Binding a helical surface where greasy side chains lie among acids, bases and amides poses a chemical problem: the binder has to cover the nonpolar patches without leaving polar groups buried and unpaired. The target here, a HEPN domain-containing protein from Enterobacterales, presents such a surface to a nanobody. All structures and outcomes below are model predictions, and none comes from an experiment.

Target sequence: MTIESTDFLRSSEHCLLLDEEVGFRNAVSRAYYAMFHKAGETLESVPCADHNHHANLINYMQGRLGVPVEKISASRLKILAYDLRQMRQARNEADYRLSESKINANVAKEAILTAQHFFKRIS

Starting nanobody: DVQLVESGGGLVQPGGSLRLSCAASESIDSFFRMAWYRQGPGEQRELVAVISILGFRYYADSVKGRFTISRDNAKNMVYLLMSNLRPEDTAVYYCNRLDEEPWGQGTQVTVSS

The two are predicted to dock like this:
Amino acid sequence: MTIESTDFLRSSEHCLLLDEEVGFRNAVSRAYYAMFHKAGETLESVPCADHNHHANLINYMQGRLGVPVEKISASRLKILAYDLRQMRQARNEADYRLSESKINANVAKEAILTAQHFFKRIS
Amino acid sequence: DVQLVESGGGLVQPGGSLRLSCAASESIDSFFRMAWYRQGPGEQRELVAVISILGFRYYADSVKGRFTISRDNAKNMVYLLMSNLRPEDTAVYYCNRLDEEPWGQGTQVTVSS
């Protein structure tokens, strides 16, 4: 394997240092992908899906695809799923809403903190 | 460190309503998310509702359709409007931004006939 979830988190932190809107947007986007891939690396029983792997993962963590069979509790997985969903929506804003955005340096810093918290809590 | 103070809890009959308030010691304008959690007797703290900096809202399935989270950034306030309350909503309610220390003292909500 050439890269892993921590590489996306490092990329997010690097993008923050750009200190301009595109850097802040990329920091948010990479923080989300760090979280998404960290969950994929950590969770053992995520069902296979043909489409929409992001929704599949979130639904699994929420218990919508049956009771999760994981080392961490179902209640913690639900909390982490809400964080992941919030970050997915922020990524959608960062990547696709090119005209008006409220993403600034403080939002990007908070996104990185959210991803770091996620890494701690899912492990 | 941001201090968060919860208020507005109380004793209410099933089907009743309450509005919880969370006062922040600093501006919340840039906080990526604000959330309400609750902890019932002998239970783990659970996420109840989230509002993001971009205005997106999420609710736990157990409260969806009955609870509404909102934020007033100008007043540094986050609210939880609870309606159609049930005995299982009995808990200490906390607001928090990152599910980390420090937690406030919370505000007790008791739903009992």

Residues are numbered sequentially along each chain, without an antibody numbering scheme. Each design makes its swaps in the template, the best nanobody so far, and is compared with it.

## Design 1: R33N and V50F

Together, R33N in CDR1 and V50F in CDR2 are predicted to be harmful. In the template, binder Arg33 forms a salt bridge with target Asp83, and Val50 lies against target Gln86. Asparagine is too short and neutral to replace that bridge, while phenylalanine needs much more room than valine. The variant cannot be placed reliably on the target, and either swap could be responsible.

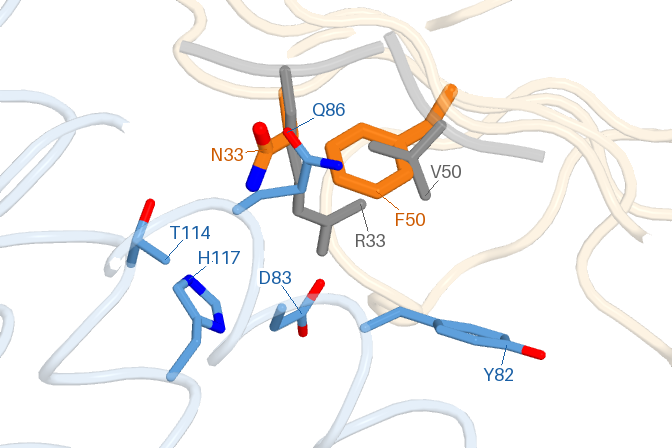
R33N and V50F near target Tyr82, Asp83 and Gln86, with old side chains in gray, new ones in orange and target residues in blue. These views use one predicted model apiece and draw its polar contacts as dashes; only those that persist from model to model count as bonds in the text.

## Design 2: F32N

On its own, F32N in CDR1 is predicted to be harmful. The binder's Phe32 ring sits among target Met87, Ala90, Val107 and Glu110, a largely nonpolar patch. With asparagine there, no dependable binding mode emerges, probably because a small amide cannot cover that greasy surface.

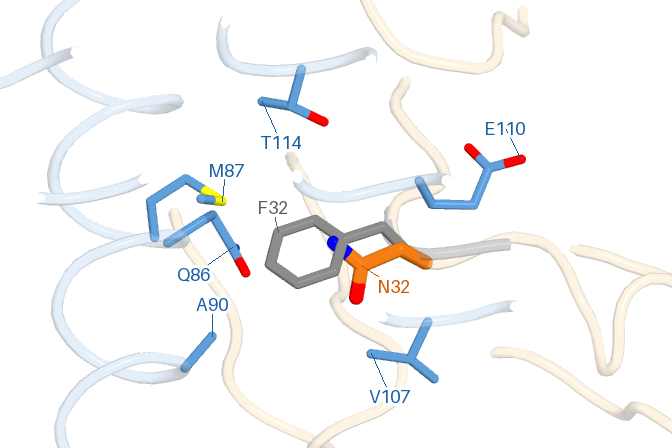
F32N, laid onto the earlier design's pose, near target Met87, Ala90, Val107 and Glu110.

## Design 3: F32Y and Y59M

Combining F32Y with Y59M in CDR2 is predicted to be harmful, and the complex is left uncertain. Tyrosine keeps the ring but adds a hydroxyl, which may be awkward to bury near target Met87 and Val107. Binder Tyr59 has no consistent target contact, so position 32 is the likelier cause, although the swap at 59 could disturb the nanobody itself.

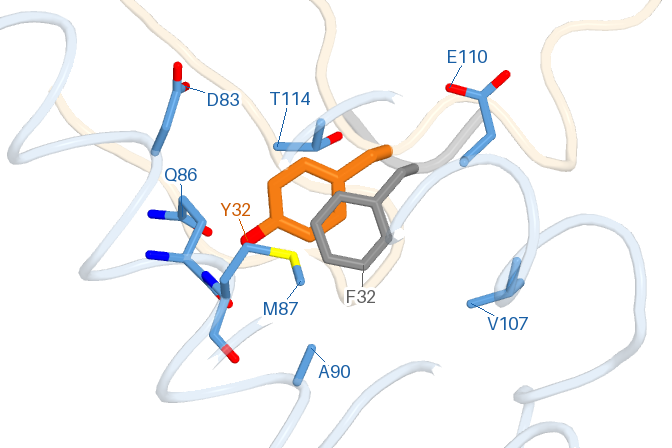
F32Y near target Met87, Ala90, Val107 and Glu110.

## Design 4: S30V

The single CDR1 swap S30V is predicted to be harmful. Binder Ser30 rests against target Asn106, whereas the valine variant finds no convincing position on the target. A branched side chain may be too bulky for this spot.

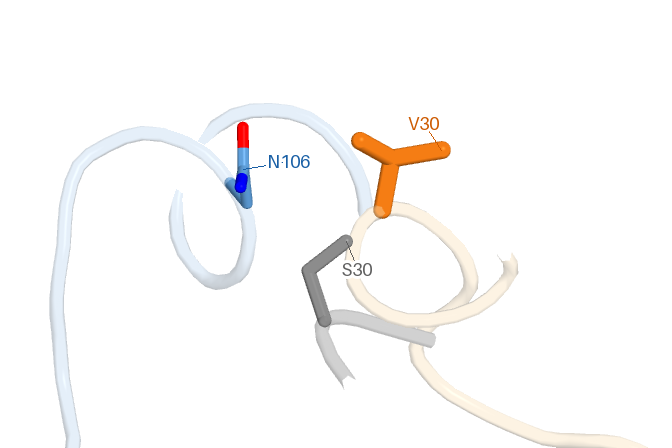
S30V beside target Asn106.

## Design 5: S30A and L54F

S30A with L54F in CDR2 is predicted to be very helpful, and this design becomes the template. Binder Ala30, small and nonpolar, keeps target Asn106 and adds Val107. Where Leu54 touched target Ala90 and Glu93, Phe54 lies against Gln89 and Ala90, plausibly because a flat ring suits the surface beside a small alanine.

Other contacts shift too. Binder Ser52 gains target Tyr82, Tyr58 gains target Ile79, and Glu100 forms a salt bridge with target Lys120, while binder Ile53 and Phe56 leave target Val107 and Gln89, respectively. The two swaps share the credit.

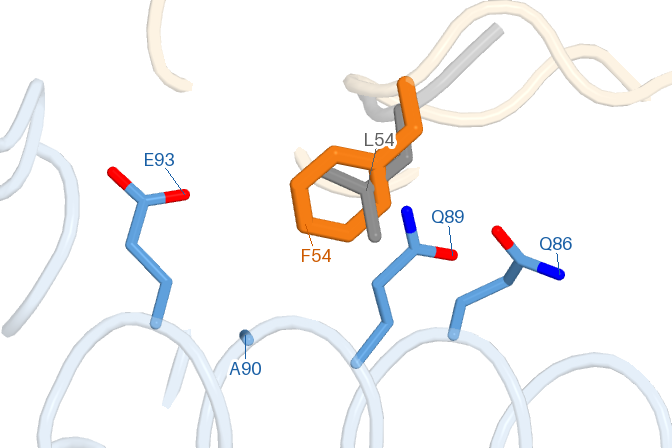
L54F near target Gln89, Ala90 and Glu93, with the old binder laid onto the new pose.

## Design 6: S52T and F56V

Two CDR2 swaps, S52T and F56V, are predicted to be very harmful. In the template, binder Ser52 and Phe56 each make a backbone hydrogen bond with target Tyr82 and touch Gln86, to which Ser52 also hydrogen-bonds. The variant has no trustworthy docked arrangement. Both replacements branch close to the backbone and might distort this closely fitted loop.

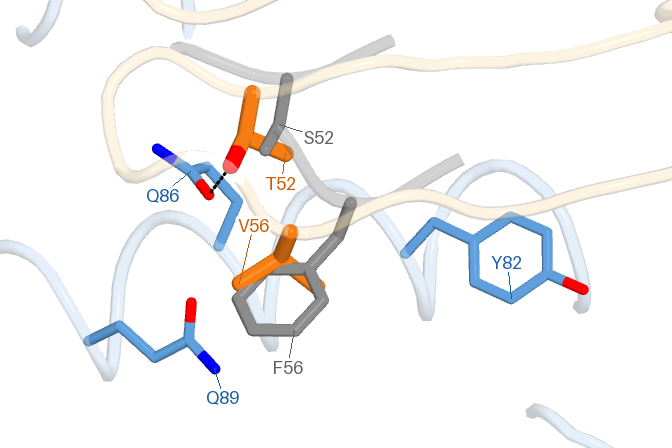
S52T and F56V near target Tyr82, Gln86 and Gln89.

## Design 7: R33A and S52M

Pairing R33A with S52M is predicted to be very harmful. Alanine gives up the salt bridge to target Asp83, and methionine puts a long chain where a compact serine hydrogen-bonds with target Gln86. Either loss could explain why the model cannot settle on a complex.

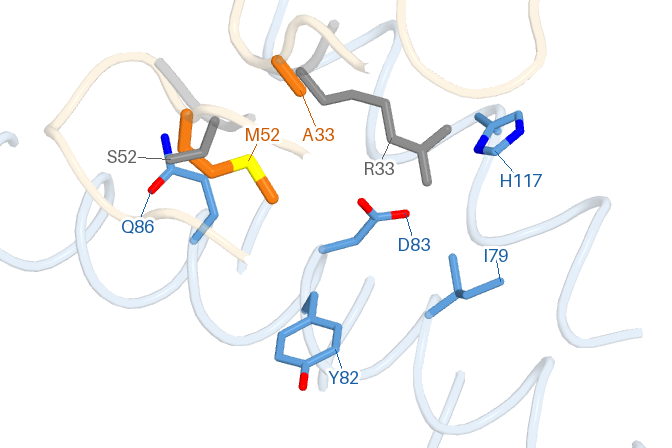
R33A and S52M near target Tyr82, Asp83 and Gln86.

## Design 8: A30E and L98I

A30E, together with L98I in CDR3, is predicted to be very harmful, leaving the binding mode unresolved. Glutamate brings bulk and charge to the spot beside target Asn106 and Val107, near the acidic Glu110. Binder Leu98 touches target Leu113 and His117 and makes a backbone hydrogen bond to the latter, an arrangement that isoleucine's different branching might upset.

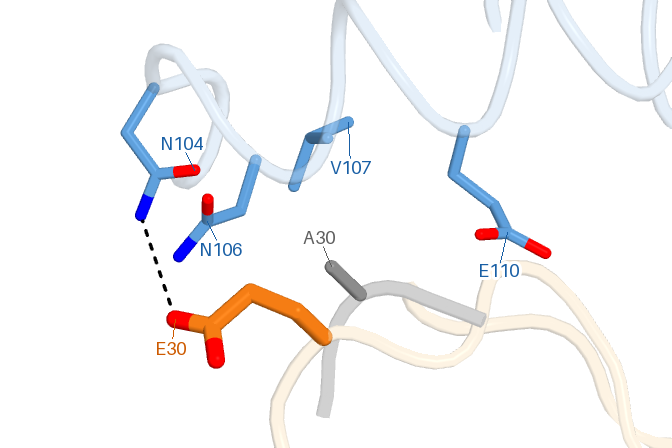
A30E near target Asn106, Val107 and Glu110.

## Design 9: A30L and R57G

The prediction for A30L with R57G in CDR2 is very harmful. No reliable complex appears. Leucine is nonpolar like alanine, so if position 30 is responsible, crowding against target Asn106 and Val107 would fit, as it would for valine and glutamate. Binder Arg57 only grazes target Tyr82, but glycine there could loosen the loop.

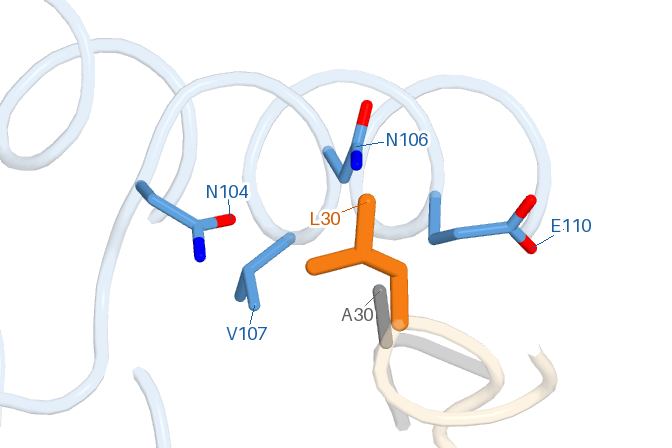
A30L, laid onto the earlier design's pose, near target Asn106, Val107 and Glu110.

## Design 10: V50F and D99W

V50F plus D99W in CDR3 is predicted to be harmful, though both new side chains find partners. Binder Phe50 keeps valine's contact with target Tyr82 and adds Gln86. Trp99 trades a salt bridge with target Arg121 for packing against Ile79, Leu80 and Arg121, plus a hydrogen bond to Asp83. However, binder Ser52 and Phe56 lose their backbone hydrogen bonds to target Tyr82, which suggests that the added bulk displaces CDR2.

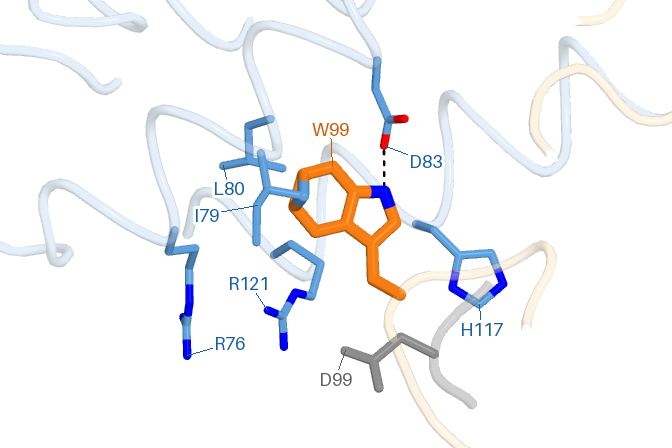
D99W near target Ile79, Leu80, Asp83 and Arg121.

## Design 11: V50P and L98F

V50P and L98F are jointly predicted to be helpful, and both enter the template. Binder Pro50 touches target Ile79 as well as Tyr82, offering a compact nonpolar ring. Phe98 keeps leucine's contacts with target Leu113 and His117, including the backbone hydrogen bond, and extends to Thr114.

Binder Arg33 now also lies against target Ile79 and Tyr82, and Ala30 reaches target Glu110, though binder Tyr58 loses target Ile79. A closer overall fit is a plausible reason for the gain.

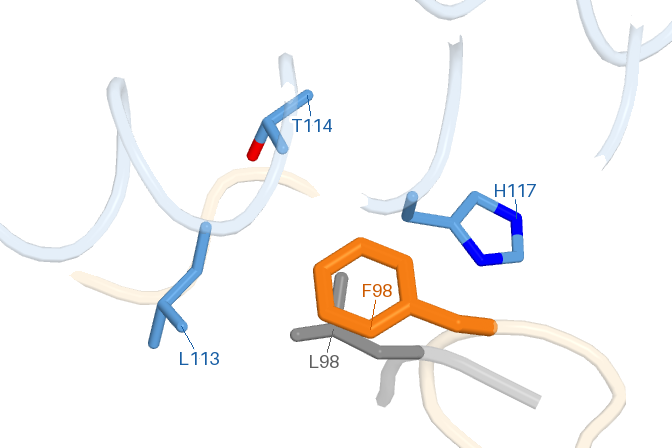
L98F near target Leu113, Thr114 and His117.

## Design 12: F98I and E100F

In CDR3, F98I with E100F is predicted to be very harmful. Binder Ile98 still touches target Leu113 and His117 but loses Thr114 and the backbone hydrogen bond. Phe100 leans on target His117, which glutamate only brushed, yet it removes an acid near the basic Lys120 and Arg121. Binder Arg33 and Pro50 also lose target Ile79, hinting that the disturbance spreads beyond CDR3.

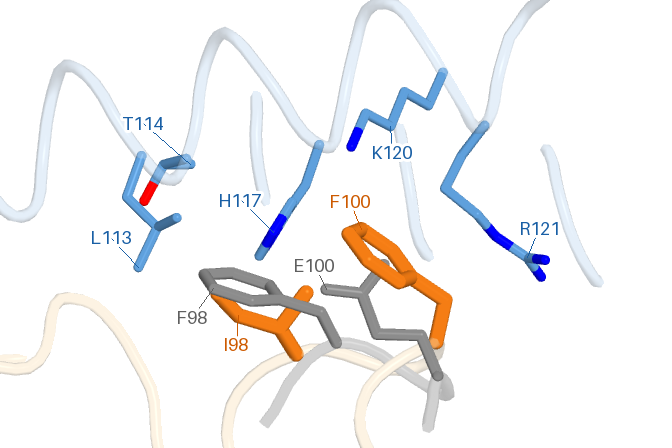
F98I and E100F near target Leu113, Thr114, His117, Lys120 and Arg121.

## Design 13: F31I and F54I

Making F31I in CDR1 alongside F54I is predicted to be very harmful. Binder Phe31 lay against target Glu110, and Phe54 covered target Gln86, Gln89 and Ala90. The isoleucines hardly reach Glu110 and Gln89, respectively. Being hydrophobic seems insufficient here without the length and breadth of a ring, though the separate costs are unknown.

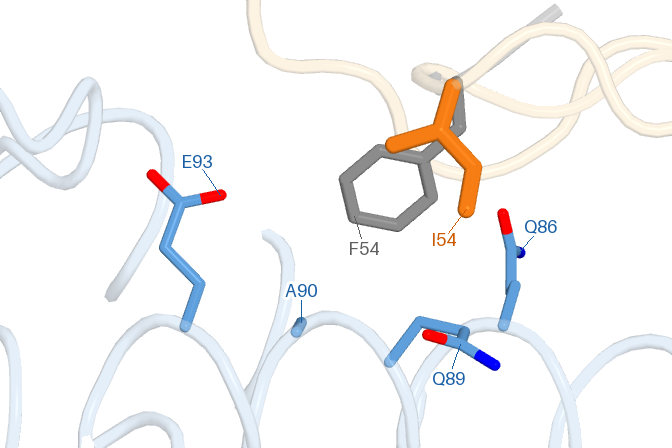
F54I near target Gln86, Gln89 and Ala90.

## Design 14: P50V and F54L

Restoring two starting residues through P50V and F54L is predicted to be very harmful. Binder Val50 keeps target Tyr82 but loses Ile79. Leu54 shifts toward target Ala90 and Glu93, leaving Gln86 and Gln89, which again suggests that a ring covers this stretch of helix better. Binder Arg33 also loses its packing against target Ile79 and Tyr82.

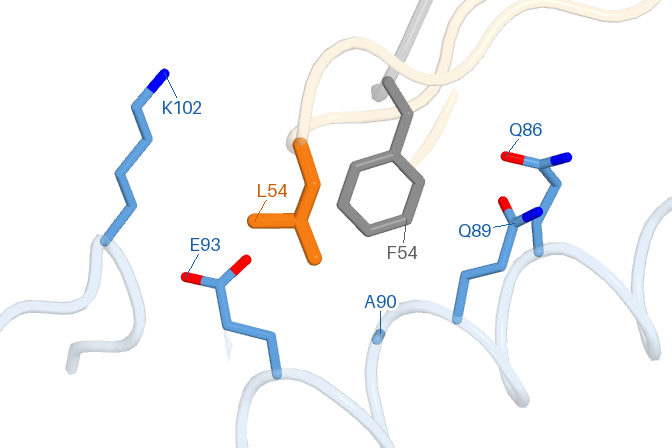
F54L near target Gln86, Gln89, Ala90 and Glu93.

## Design 15: P50V and R97E

P50V with R97E in CDR3 is predicted to be harmless, with no clear gain, so the template stays. Binder Val50 again loses target Ile79, and Glu97 replaces a salt bridge to target Glu110 with a nearby like charge. Binder Tyr58 picks up target Ile79 and Glu100 meets target His117, but the contacts do not really explain this tolerance. The result hints that F54L caused much of the previous design's loss, unless R97E is compensating here.

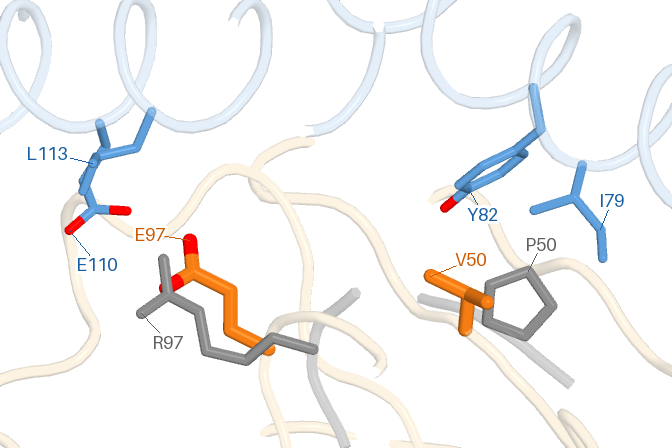
P50V and R97E near target Ile79, Tyr82 and Glu110.

## Design 16: F54L and F98L

Returning both positions to leucine, with F54L and F98L, is predicted to be very harmful. Binder Leu54 makes only glancing contact with target Ala90 and Lys102. Leu98 keeps target His117 and its backbone hydrogen bond but loses Leu113 and Thr114. Binder Ala30 and Phe31 also come away from target Glu110, so the two rings may help seat the neighboring loop.

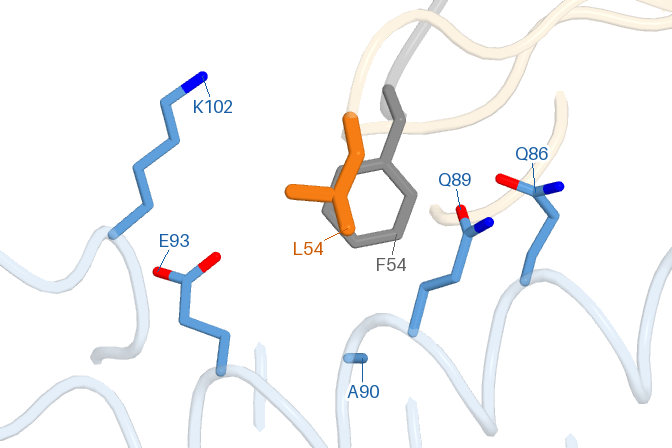
F54L near target Gln86, Gln89, Ala90 and Lys102.

## Design 17: I51L and F98Y

I51L in CDR2 and F98Y look conservative, but the pair is predicted to be very harmful. Either residue at binder position 51 only skims target Tyr82. Tyr98 retains the packing against target Leu113, Thr114 and His117 and hydrogen-bonds to Thr114, while the backbone bond to His117 disappears. Accommodating the hydroxyl may shift the loop, although an effect of Leu51 within the nanobody cannot be excluded.

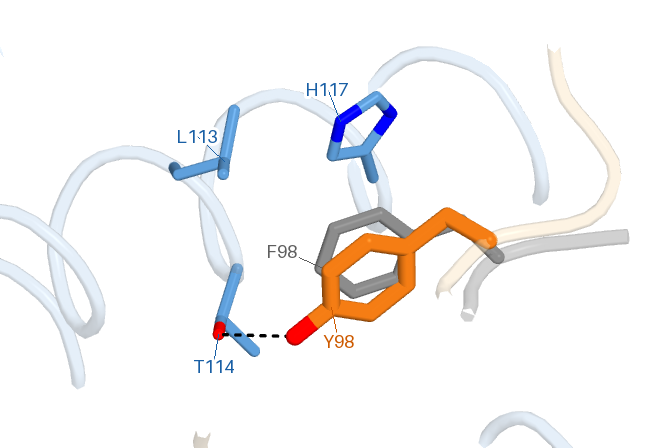
F98Y near target Leu113, Thr114 and His117.

## Design 18: R57T

Alone, R57T is predicted to be helpful, and it is carried forward. Like arginine, binder Thr57 scarcely meets target Tyr82, but its neighbor Tyr58 gains contacts with target Lys78 and Ile79. The benefit therefore looks indirect: threonine may steady the strand, or removing a positive charge may ease the approach to a helix bearing lysine and arginine.

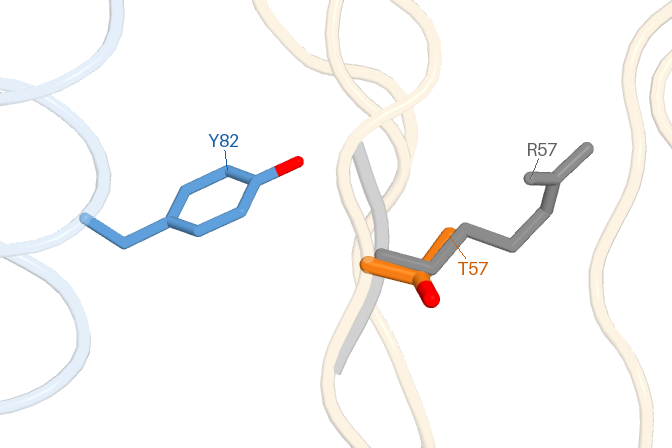
R57T beside target Tyr82.

## What the target wants

Design 18 is the best overall, carrying S30A, V50P, L54F, R57T and L98F. It is predicted to be a large improvement on the starting nanobody, and its interface is modelled with confidence.

Final nanobody: DVQLVESGGGLVQPGGSLRLSCAASESIDAFFRMAWYRQGPGEQRELVAPISIFGFTYYADSVKGRFTISRDNAKNMVYLLMSNLRPEDTAVYYCNRFDEEPWGQGTQVTVSS

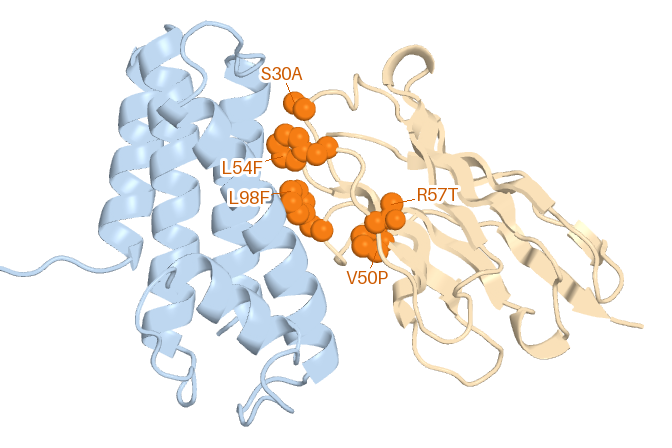
The whole final complex, with the target in pale blue, the binder in pale orange and side chains that differ from the start as orange spheres.

The predictions favor phenylalanine at three binder positions: 32 against target Met87, Ala90 and Val107; 54 across target Gln86, Gln89 and Ala90; and 98 against target Leu113, Thr114 and His117. Only position 32 is tested in isolation, but designs that replace any of these rings consistently fare worse.

Between the rings, they favor compact residues: alanine at 30, serine at 52 for its hydrogen bonds, and proline at 50, where valine may also serve. Threonine is preferred to arginine at 57, with binder Tyr58 lying against target Lys78, Ile79 and Tyr82. Binder Arg33, Asp99 and Glu100 pair with target Asp83, Arg121 and Lys120, respectively, and seem worth keeping, though none is tested alone. The bridge from binder Arg97 to target Glu110 appears more dispensable.

The predictions argue against bulk at binder positions 30, 50 and 52, against trading the phenylalanines for aliphatic or more polar side chains, and against new contacts that come at the cost of backbone hydrogen bonds to target Tyr82 and His117.